Side-chain swaps in an antibody Fv modelled against a probable N-acetyltransferase

The site poses a problem of mixed chemistry: a binder must cover numerous carboxylates, which are costly to strip of water, while also fitting small nonpolar patches on the neighbouring helices. The target is probable N-acetyltransferase 14 from Chitinophagaceae. All structures here are computed models, and all binding outcomes are predictions drawn from them rather than measurements.

Target sequence: MELKTITTNTPEYEAMIALRTKVLLDPIGIPRSYINPEKERSDVLIGAYEEDNLIGCCILTAVDENTLQLRQMAVDTVLQQKGIGAAILAFAENIAKERGYKMLMMHARDAVIGFYQKCGYQICGEQFFEVGIGHHKMQKQLS

Starting Fv: VH: QVQLQESGPGLVAPSQSLSITCTVSGFSRTIRQINWVRQPPGKGLEWLGMITSKGKTYYNSALKSRLSISKDNSKSQVFLKMNSLHTDDTARYYCARSYRRAFAYWGQGTTVTVSS VL: DIVLTQSPASLSASVGETVTITCRASGNIYMYLAWYQQKQGKSPQLLVYYAFWLADGVPSRFSGSGSGTQYSLKINSLQPDDFGSYYCQHLELPSTFGGGTKLEIK

This is the structural model for those sequences.
């Protein structure tokens, strides 16, 4: 498994949009046009690769000078690989540390809170809803 | 300098089995994802199946009961076996390697004729 | 399994013309679509991946487009070397090919 950053307006970004559409948007009826490449140009875009194929991704967006938000975590389980999400998260944490950020946070869907807790994230706030799906804010202080 | 080369029996009788070898060169590591495709004379391309670097296999739904794909990393070879041959299994058989979710590298193919 | 319907099945055109080949999927394939050219007696060659990205060395007169279930390959200013067969393929598992389009010189 190889992890690397992705740049907008590349074939790698198109693969990332396709994966996000399949895993995140299509199941809740959101069209791919919801993704705005221009707004994502300044984000850190991360891809996980197996055999030169994109199998997972996420986005890091600055909240402020100390905090990055992890967004759009998508993992393709068609090839039945495990640990992809954890590997992406570890890579994202290292990037955040290298760039001087002190905190990584996300709006986690309730169904996946346990995954983030195992990765050292803690719930920090009450439940809220986006698109009718329950979420919690979670965060981790970076050493 | 990725190269793929198929070798097969040429002529095979009906009801017998077909075995084709794909030899992969130009890689310095474990054989990556390899696909098998066939093309009957004058007809289109048909995907048969694939094997991943970790040995997981996937097959064409209509043919999976007759197909087996395996590999030997030490010989840089991928094998296709097809049982219970019919005359309509006559085709040119290709191996191809995936890159960026497309078949970027193809062998020259080998023709197999199923006939008495 | 996804079925790809390619049209037209055959096409006659002159050098210099512009042609369009279509590929319709029976379900959403999320831009996991490739186009191949096959000249008579030769192996297929990749033209387009991710529906619209040109493979290395492919002339810019080729272009792919589409999304969802509807995809197209356009060839501007046909050259003699462009005649042959064209196939679309979706790259989800199990993978399938379209039925092909034979492009002939007239």
């Amino acid at each position: 498994m190889e992890l690397k950053t992705i740049t907008t307006n590349t074939p790698e970004y198109e693969a990332m949009i396709a994966l996000r559409t399949k895993v995140l948007l299509d199941p809740i009826g959101i069209p791919r046009s919801y993704i705005n490449p221009e707004k994502e140009r300044s984000d850190v875009l991360i891809g996980a690769y197996e055999e030169d194929n994109l199998i997972g991704c996420c986005i890091l967006t600055a909240v402020d000078e100390n905090t990055l938000q992890l967004r759009q975590m998508a993992v393709d389980t068609v090839l039945q690989q495990k640990g992809i999400g954890a590997a992406i998260l570890a890579f994202a944490e290292n990037i955040a540390k290298e760039r001087g950020y002190k905190m990584l946070m996300m709006h986690a869907r309730d169904a996946v809170i346990g995954f983030y807790q195992k990765c050292g994230y803690q719930i920090c706030g009450e439940q809220f809803f986006e698109v009718g799906i329950g979420h919690h804010k979670m965060q981790k202080q970076l050493s | 300098q990725v190269q793929l080369q198929e070798s097969g029996p040429g002529l095979v009788a009906p009801s017998q089995s077909l075995s084709i070898t794909c030899t992969v060169s130009g890689f310095s590591r474990t054989i990556r994802q390899i696909n098998w495709v066939r093309q009957p004379p004058g007809k289109g391309l048909e995907w048969l199946g694939m094997i991943t670097s970790k040995g997981k296999t996937y097959y064409n739904s209509a043919l999976k009961s007759r197909l087996s794909i395996s590999k030997d990393n030490s010989k840089s070879q991928v094998f296709l076996k097809m049982n219970s041959l019919h005359t309509d299994d006559t085709a040119r058989y290709y191996c191809a390697r995936s890159y960026r979710r497309a078949f970027a590298y193809w062998g020259q193919g080998t023709t197999v004729t199923v006939s008495s | 399994d996804i079925v790809l319907t390619q049209s037209p099945a055959s096409l006659s055109a002159s050098v210099g013309e512009t042609v369009t080949i279509t590929c319709r999927a029976s379900g959403n394939i999320y831009m996991y679509l490739a186009w191949y050219q096959q000249k008579q007696g030769k192996s297929p060659q990749l033209l387009v991946y991710y529906a619209f990205w040109l493979a290395d060395g492919v002339p810019s007169r080729f272009s792919g487009s589409g999304s969802g279930t509807q995809y197209s390959l356009k060839i501007n200013s046909l050259q003699p070397d462009d005649f042959g067969s064209y196939y679309c393929q979706h790259l989800e598992l199990p993978s399938t090919f379209g039925g092909g389009t034979k492009l002939e010189i007239k």

HC and LC mark the binder's heavy and light chains, each numbered sequentially rather than by an antibody scheme. Initially, the HC loops face mainly target E12, E51, D52, N53 and D76, while the LC lies along the largely helical stretch from target N9 to D26. Each mutant is made from and compared with the current lead, at first the starting Fv.

(1) HC Y99→L + LC Y30→E replaces two tyrosines. HC Y99, in CDR-H3, rests against target D52; LC Y30, in CDR-L1, covers target T21, K22 and D26 and hydrogen-bonds to D26. The binder carrying these swaps is predicted to underperform the current lead by a wide margin and is set aside. No reliable pose emerges, so the new contacts are unknown. A carboxylate facing target D26 may be repelled, and losing either ring could also matter.

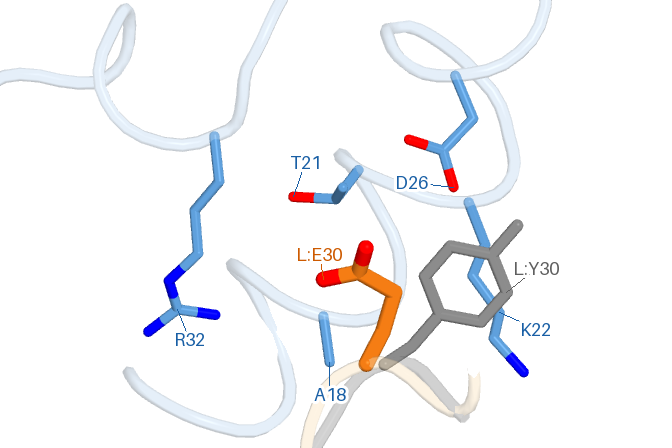
LC Y30→E, with the old side chain in gray, the new one in orange, and target A18, T21, K22, D26 and R32 in blue. Throughout, dashed lines are the polar contacts of just the one model drawn; the discussion ignores those that don't recur across predictions.

(2) HC S53→H + LC M31→D + LC Y50→N alters three loops. HC S53 (CDR-H2) hydrogen-bonds to target E51, LC M31 (CDR-L1) grazes target E14 and R32, and LC Y50 (CDR-L2) lies on target P11 and A15. If these swaps are made, predicted binding is far poorer, so the current lead stands. The complex cannot be modelled with confidence. Crowding at target E51, an acid near target E14 and lost aromatic packing are all plausible causes.

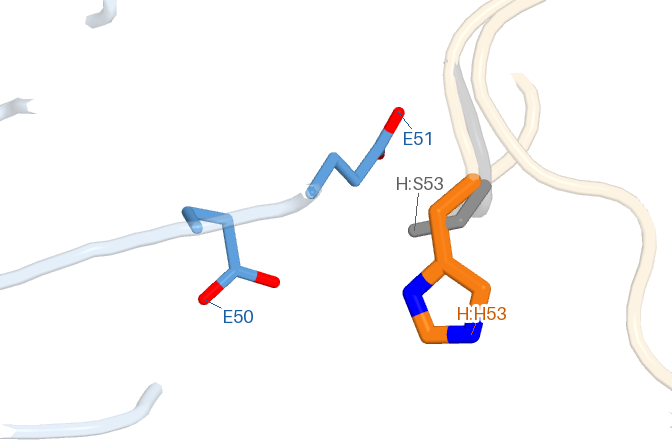
HC S53→H with target E50 and E51.

(3) HC R32→Y, in CDR-H1, removes an arginine that forms a salt bridge with target D52. The predicted outcome is a gain in binding, and the mutant becomes the current lead. The tyrosine lies against target E51. This lone swap suggests that a ring can serve this position better than an ion pair, even beside an acidic loop.

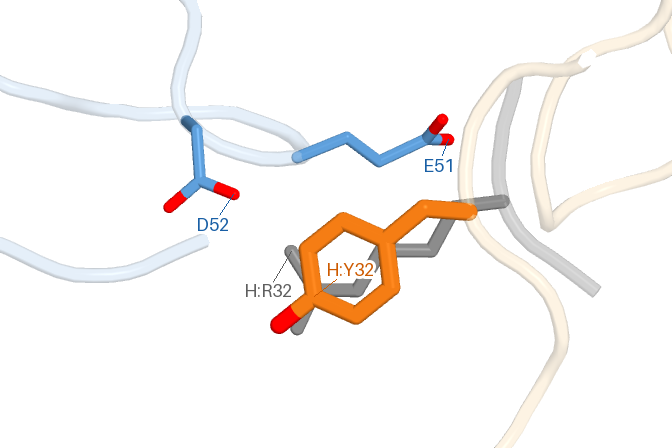
HC R32→Y with target E51 and D52.

(4) The swaps are HC Q33→E + HC R100→H + LC M31→Y. HC Q33 (CDR-H1) hydrogen-bonds to target E51 and N53, HC R100 (CDR-H3) touches target P11 and pairs with E12, and LC M31 makes only glancing contact. The mutant's predicted affinity stays about level with the current lead, which is retained. HC E33 keeps the hydrogen bonds but brings negative charge near target E51. HC H100 trades the salt bridge for packing against target E12 and a hydrogen bond to the D52 backbone. LC Y31 reaches target T21 and R32, and nearby LC rings shift their contacts. Gains and losses may cancel.

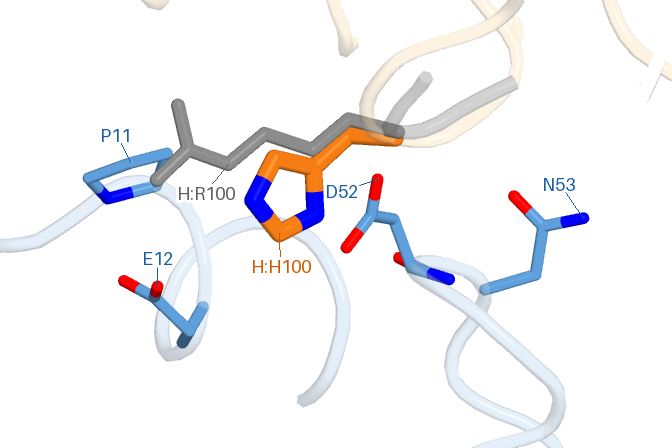
HC R100→H with target P11, E12, D52 and N53.

(5) HC Y99→H + LC M31→R changes the tyrosine resting on target D52 and the methionine brushing target E14 and R32. This binder is predicted to outperform the current lead and replaces it. HC H99 hydrogen-bonds to target D52. LC R31 forms a salt bridge with target E14, although it also lies against the like-charged target R32, and LC F52 loses contact with E14. Giving both carboxylates polar partners probably helps, but the two contributions cannot be separated.

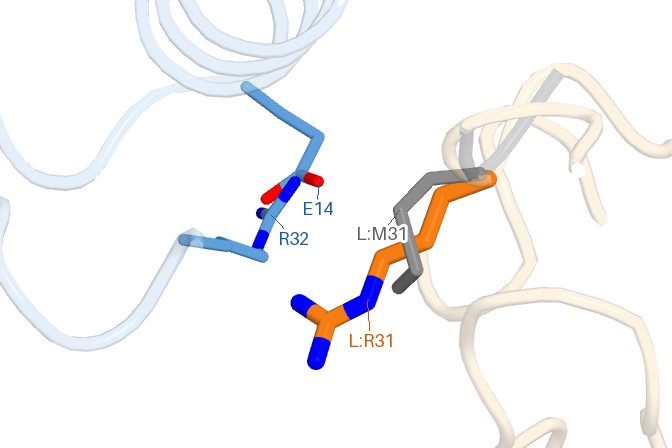
LC M31→R with target E14 and R32.

(6) HC Q33→G deletes a side chain that touches target E51 and hydrogen-bonds to target N53. With this swap, binding is expected to be comparable, and the current lead is unchanged. Glycine preserves the backbone hydrogen bond to target E51. Elsewhere, LC F52 regains target E14, while HC R101 loses a hydrogen bond to the target L54 backbone. The glutamine side chain appears to add little overall.

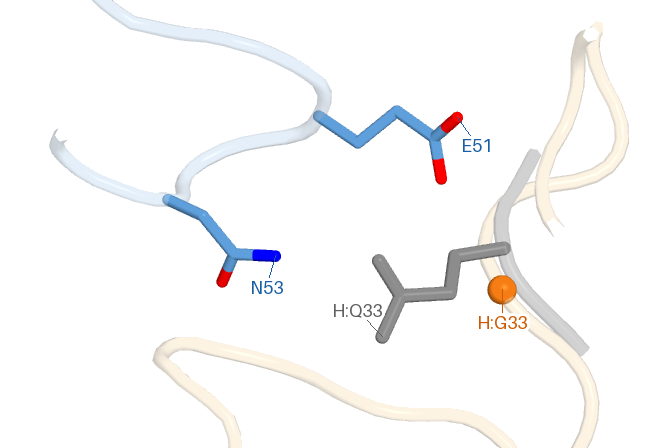
HC Q33→G with target E51 and N53.

(7) HC R29→L + HC I31→K + HC T52→R changes two CDR-H1 residues with no lasting target contact and a CDR-H2 threonine that just reaches target E51. The computed outcome is a gain in binding, and all three swaps are carried forward. HC R52 forms salt bridges with target E50 and E51 and lies against L79, whereas HC K31 only grazes E51 and HC L29 still has no steady partner. The arginine, which can span adjacent acids, is the likeliest contributor, though it is not tested alone.

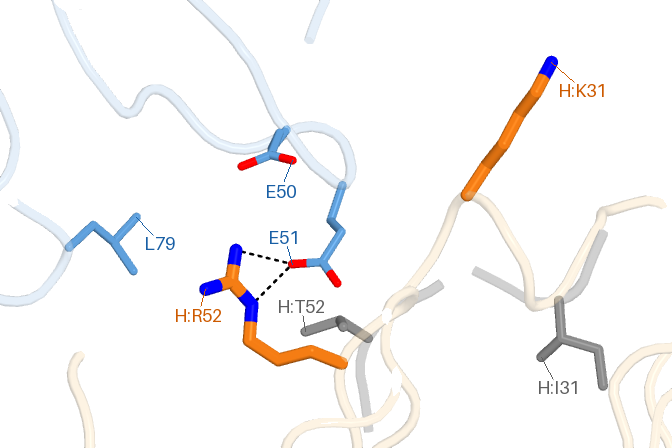
HC T52→R + HC I31→K with target E50, E51 and L79.

(8) HC Y32→I + LC Y30→W replaces the ring now resting on target D52 and the ring covering target T21, K22 and D26. Predicted affinity sinks below that of the current lead, and neither swap is kept. LC W30 retains the tyrosine's contacts, including the hydrogen bond, and adds target A18. HC I32 scarcely reaches target E51, and HC R52 loses its packing there, although HC R97 gains a salt bridge with target D52. The contacts point toward the missing HC ring, without excluding a cost from the bulkier tryptophan.

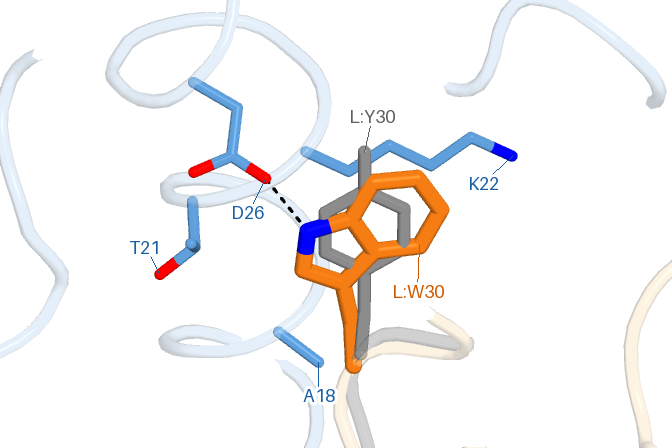
LC Y30→W with target A18, T21, K22 and D26.

(9) HC R101→P + LC Y50→R involves CDR-H3 and CDR-L2. HC R101 hydrogen-bonds to target N53 and L54 and pairs with D76; LC Y50 covers target P11, E14 and A15. The mutant is predicted to fall far short of the current lead and is discarded. HC P101 merely brushes target N53, LC R50 keeps only target A15, and neighbouring residues lose packing on target N9 and P11. Proline offers neither a charge nor a backbone NH, and arginine may fit the helix less well than a ring, so both could contribute.

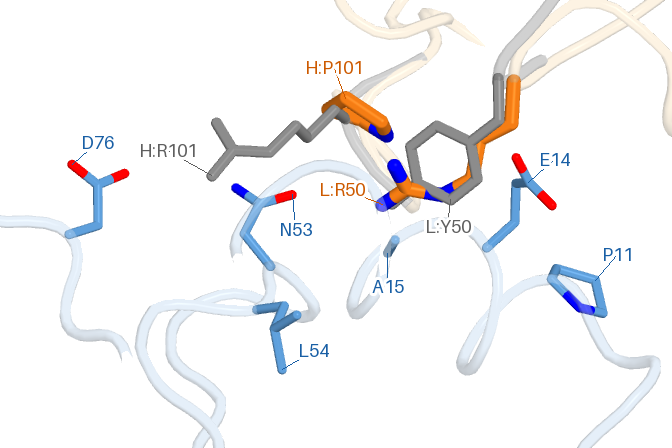
HC R101→P + LC Y50→R with target P11, E14, A15, N53, L54 and D76.

(10) HC Q33→G + LC Y32→L changes a glutamine that by now only skims target E51 and N53, and a CDR-L1 tyrosine lying on target A18. If both swaps are made, binding is predicted to be better, and this mutant becomes the current lead. HC G33 makes a backbone hydrogen bond to target E51, and LC L32 keeps the A18 contact. HC Y32 gains packing on target E51, as does LC Y30 on target A18. Smaller side chains may let these rings settle closer. The neutral result of mutant 6 hints at a role for leucine, but the glycine's surroundings have since changed.

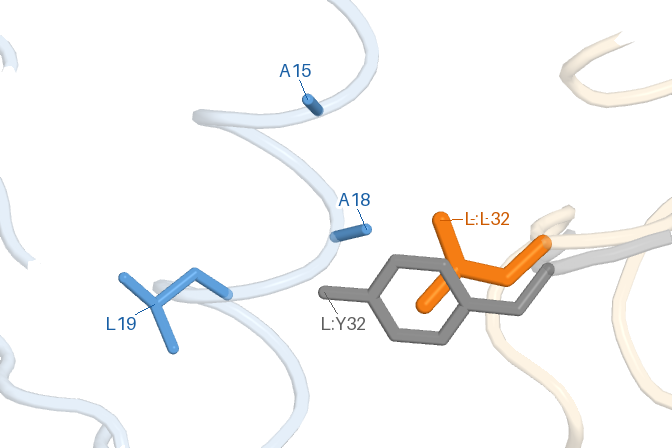
LC Y32→L with target A15, A18 and L19.

(11) LC L32→M exchanges the leucine on target A18 for an unbranched nonpolar residue. The modelled outcome is no real change in binding, and leucine stays. Methionine touches the same alanine, suggesting that either medium-sized hydrophobic side chain serves this small patch.

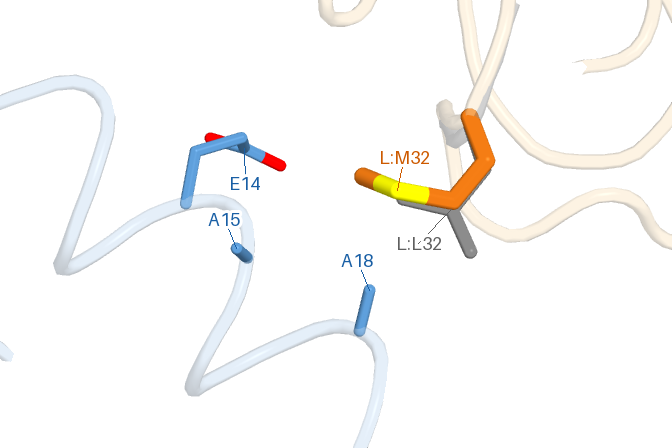
LC L32→M with target E14, A15 and A18.

(12) HC R100→Q + LC F52→R replaces an arginine that touches target P11 and pairs with E12, and a CDR-L2 phenylalanine that now lacks a steady contact. Predicted affinity rises above that of the current lead, and both swaps are adopted. HC Q100 hydrogen-bonds to target E12, while LC R52 only grazes target N9. These contacts do not readily explain the gain.

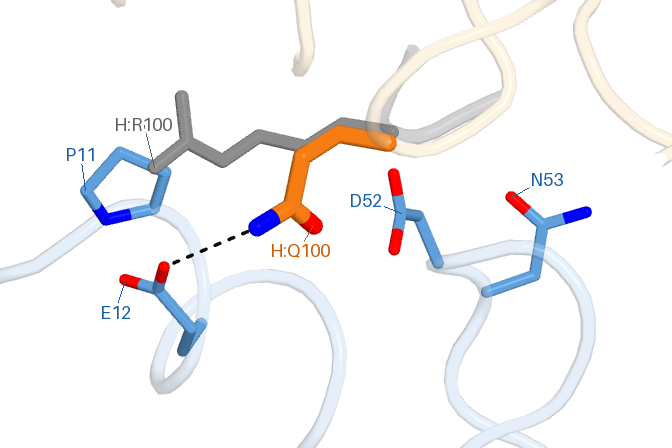
HC R100→Q with target P11, E12, D52 and N53.

(13) The swaps are HC Y32→I + LC R31→K + LC W53→G. HC Y32 lies on target E51 and D52 and hydrogen-bonds to the latter, LC R31 pairs with target E14, and LC W53 (CDR-L2) covers target N9, T10 and P11. This binder is predicted to perform far worse than the current lead and is dropped. Its pose is too uncertain to assign contacts. Since lysine preserves the charge, removal of the two aromatic side chains seems the likelier cause.

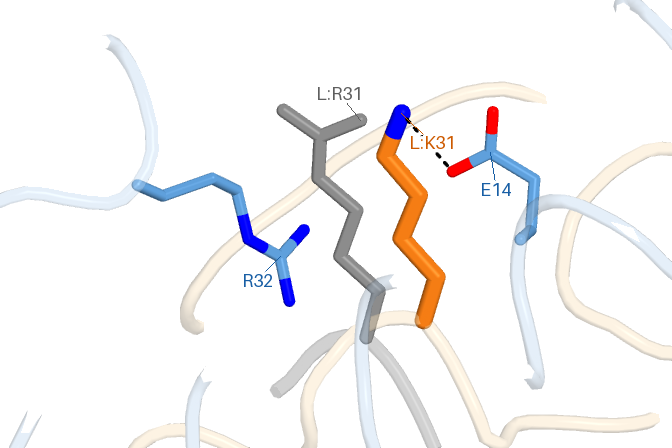
LC R31→K with target E14 and R32.

(14) HC Y58→F + HC R101→F alters a CDR-H2 tyrosine in faint contact with target V78 and L79, and the arginine engaging target N53, L54 and D76. With these swaps, binding is expected to be poorer, so the current lead stands. HC F58 remains marginal. HC F101 keeps its packing and backbone hydrogen bond at target N53 but loses the L54 hydrogen bond and D76 salt bridge. Those losses probably explain the decline, as a phenyl ring cannot replace the polar contacts of a guanidinium.

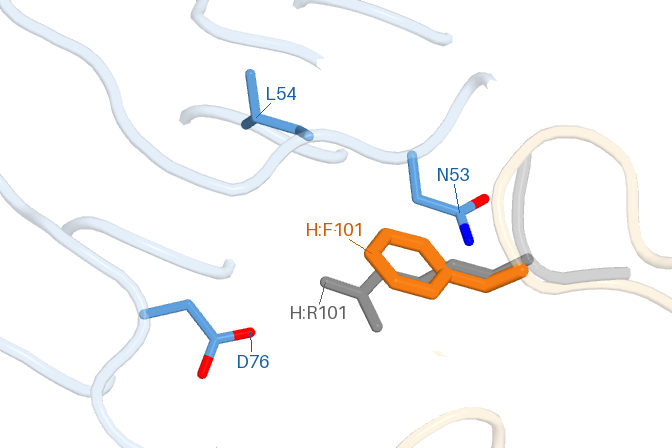
HC R101→F with target N53, L54 and D76.

(15) LC Y30→T + LC W53→Y changes the tyrosine spanning target A18, T21, K22 and D26 and the tryptophan over target N9 to P11. The predicted outcome is a large loss of binding, and the swaps are not kept. LC T30 reaches only target A18 and T21. LC Y53 leaves target N9 but touches T10, P11 and E14 and hydrogen-bonds to the T10 backbone. Threonine is probably too short to reach target K22 and D26, and the smaller ring at LC 53 may add to the cost.

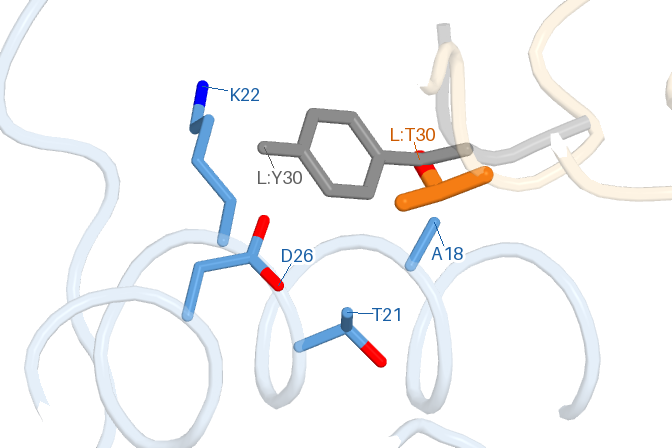
LC Y30→T with target A18, T21, K22 and D26.

(16) HC K54→I + LC Y30→N replaces a CDR-H2 lysine paired with target E50 and the same helix-spanning tyrosine. Computed affinity falls below that of the current lead, which is retained. HC I54 only brushes target E50 and Q81, and LC N30 loses target K22 and D26. The HC loops gain hydrogen bonds to target V78, L79 and D52, while HC Y32 releases D52 and HC G33 releases E51. The lost salt bridge and the shorter reach at LC 30 may both contribute.

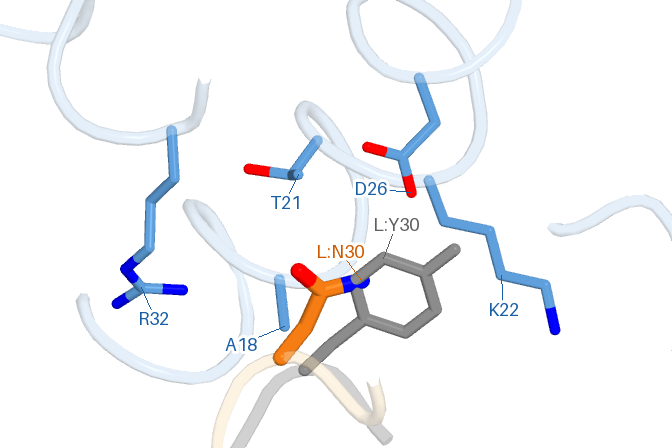
LC Y30→N with target A18, T21, K22, D26 and R32.

The best design overall is mutant 12, which has a confidently modelled interface and is predicted to bind far better than the starting Fv. It carries HC R29→L + I31→K + R32→Y + Q33→G + T52→R + Y99→H + R100→Q, and LC M31→R + Y32→L + F52→R.

Final Fv: VH: QVQLQESGPGLVAPSQSLSITCTVSGFSLTKYGINWVRQPPGKGLEWLGMIRSKGKTYYNSALKSRLSISKDNSKSQVFLKMNSLHTDDTARYYCARSHQRAFAYWGQGTTVTVSS VL: DIVLTQSPASLSASVGETVTITCRASGNIYRLLAWYQQKQGKSPQLLVYYARWLADGVPSRFSGSGSGTQYSLKINSLQPDDFGSYYCQHLELPSTFGGGTKLEIK

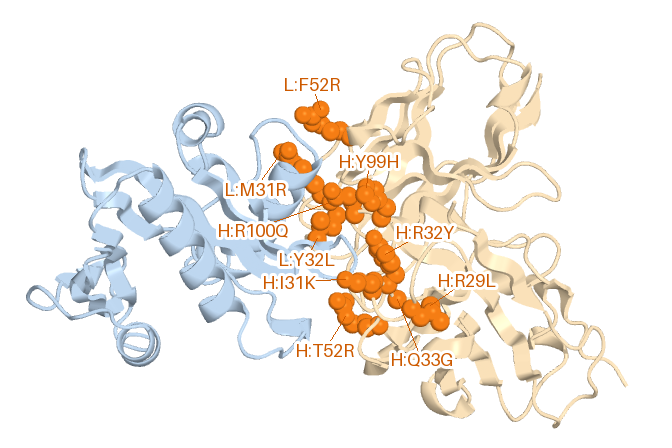
The final complex, with the target in pale blue, the binder in pale orange and side chains that differ from the start as orange spheres.

Around the target's acidic loop, the predictions favor well-placed cations and hydrogen-bond donors: HC R52, S53 and K54 for target E50 and E51, HC R97 and H99 for target D52, and HC R101 for target N53, L54 and D76. Positive charge is not preferred everywhere, since tyrosine surpasses arginine at HC 32 and glutamine suffices at HC 100. Along the helical stretch, they favor aromatic cover from LC Y30, Y50 and W53, with LC R31 pairing with target E14 and LC E92 with target K22. HC 33 appears to need only its backbone, and LC 32 accepts leucine or methionine.

The predictions disfavor short or acidic residues at LC 30, isoleucine at HC 32, nonpolar replacements for HC K54 or R101, and the loss of LC Y50 or W53. Each of these cautions rests on mutants with several swaps, so the cost at any single position remains an inference.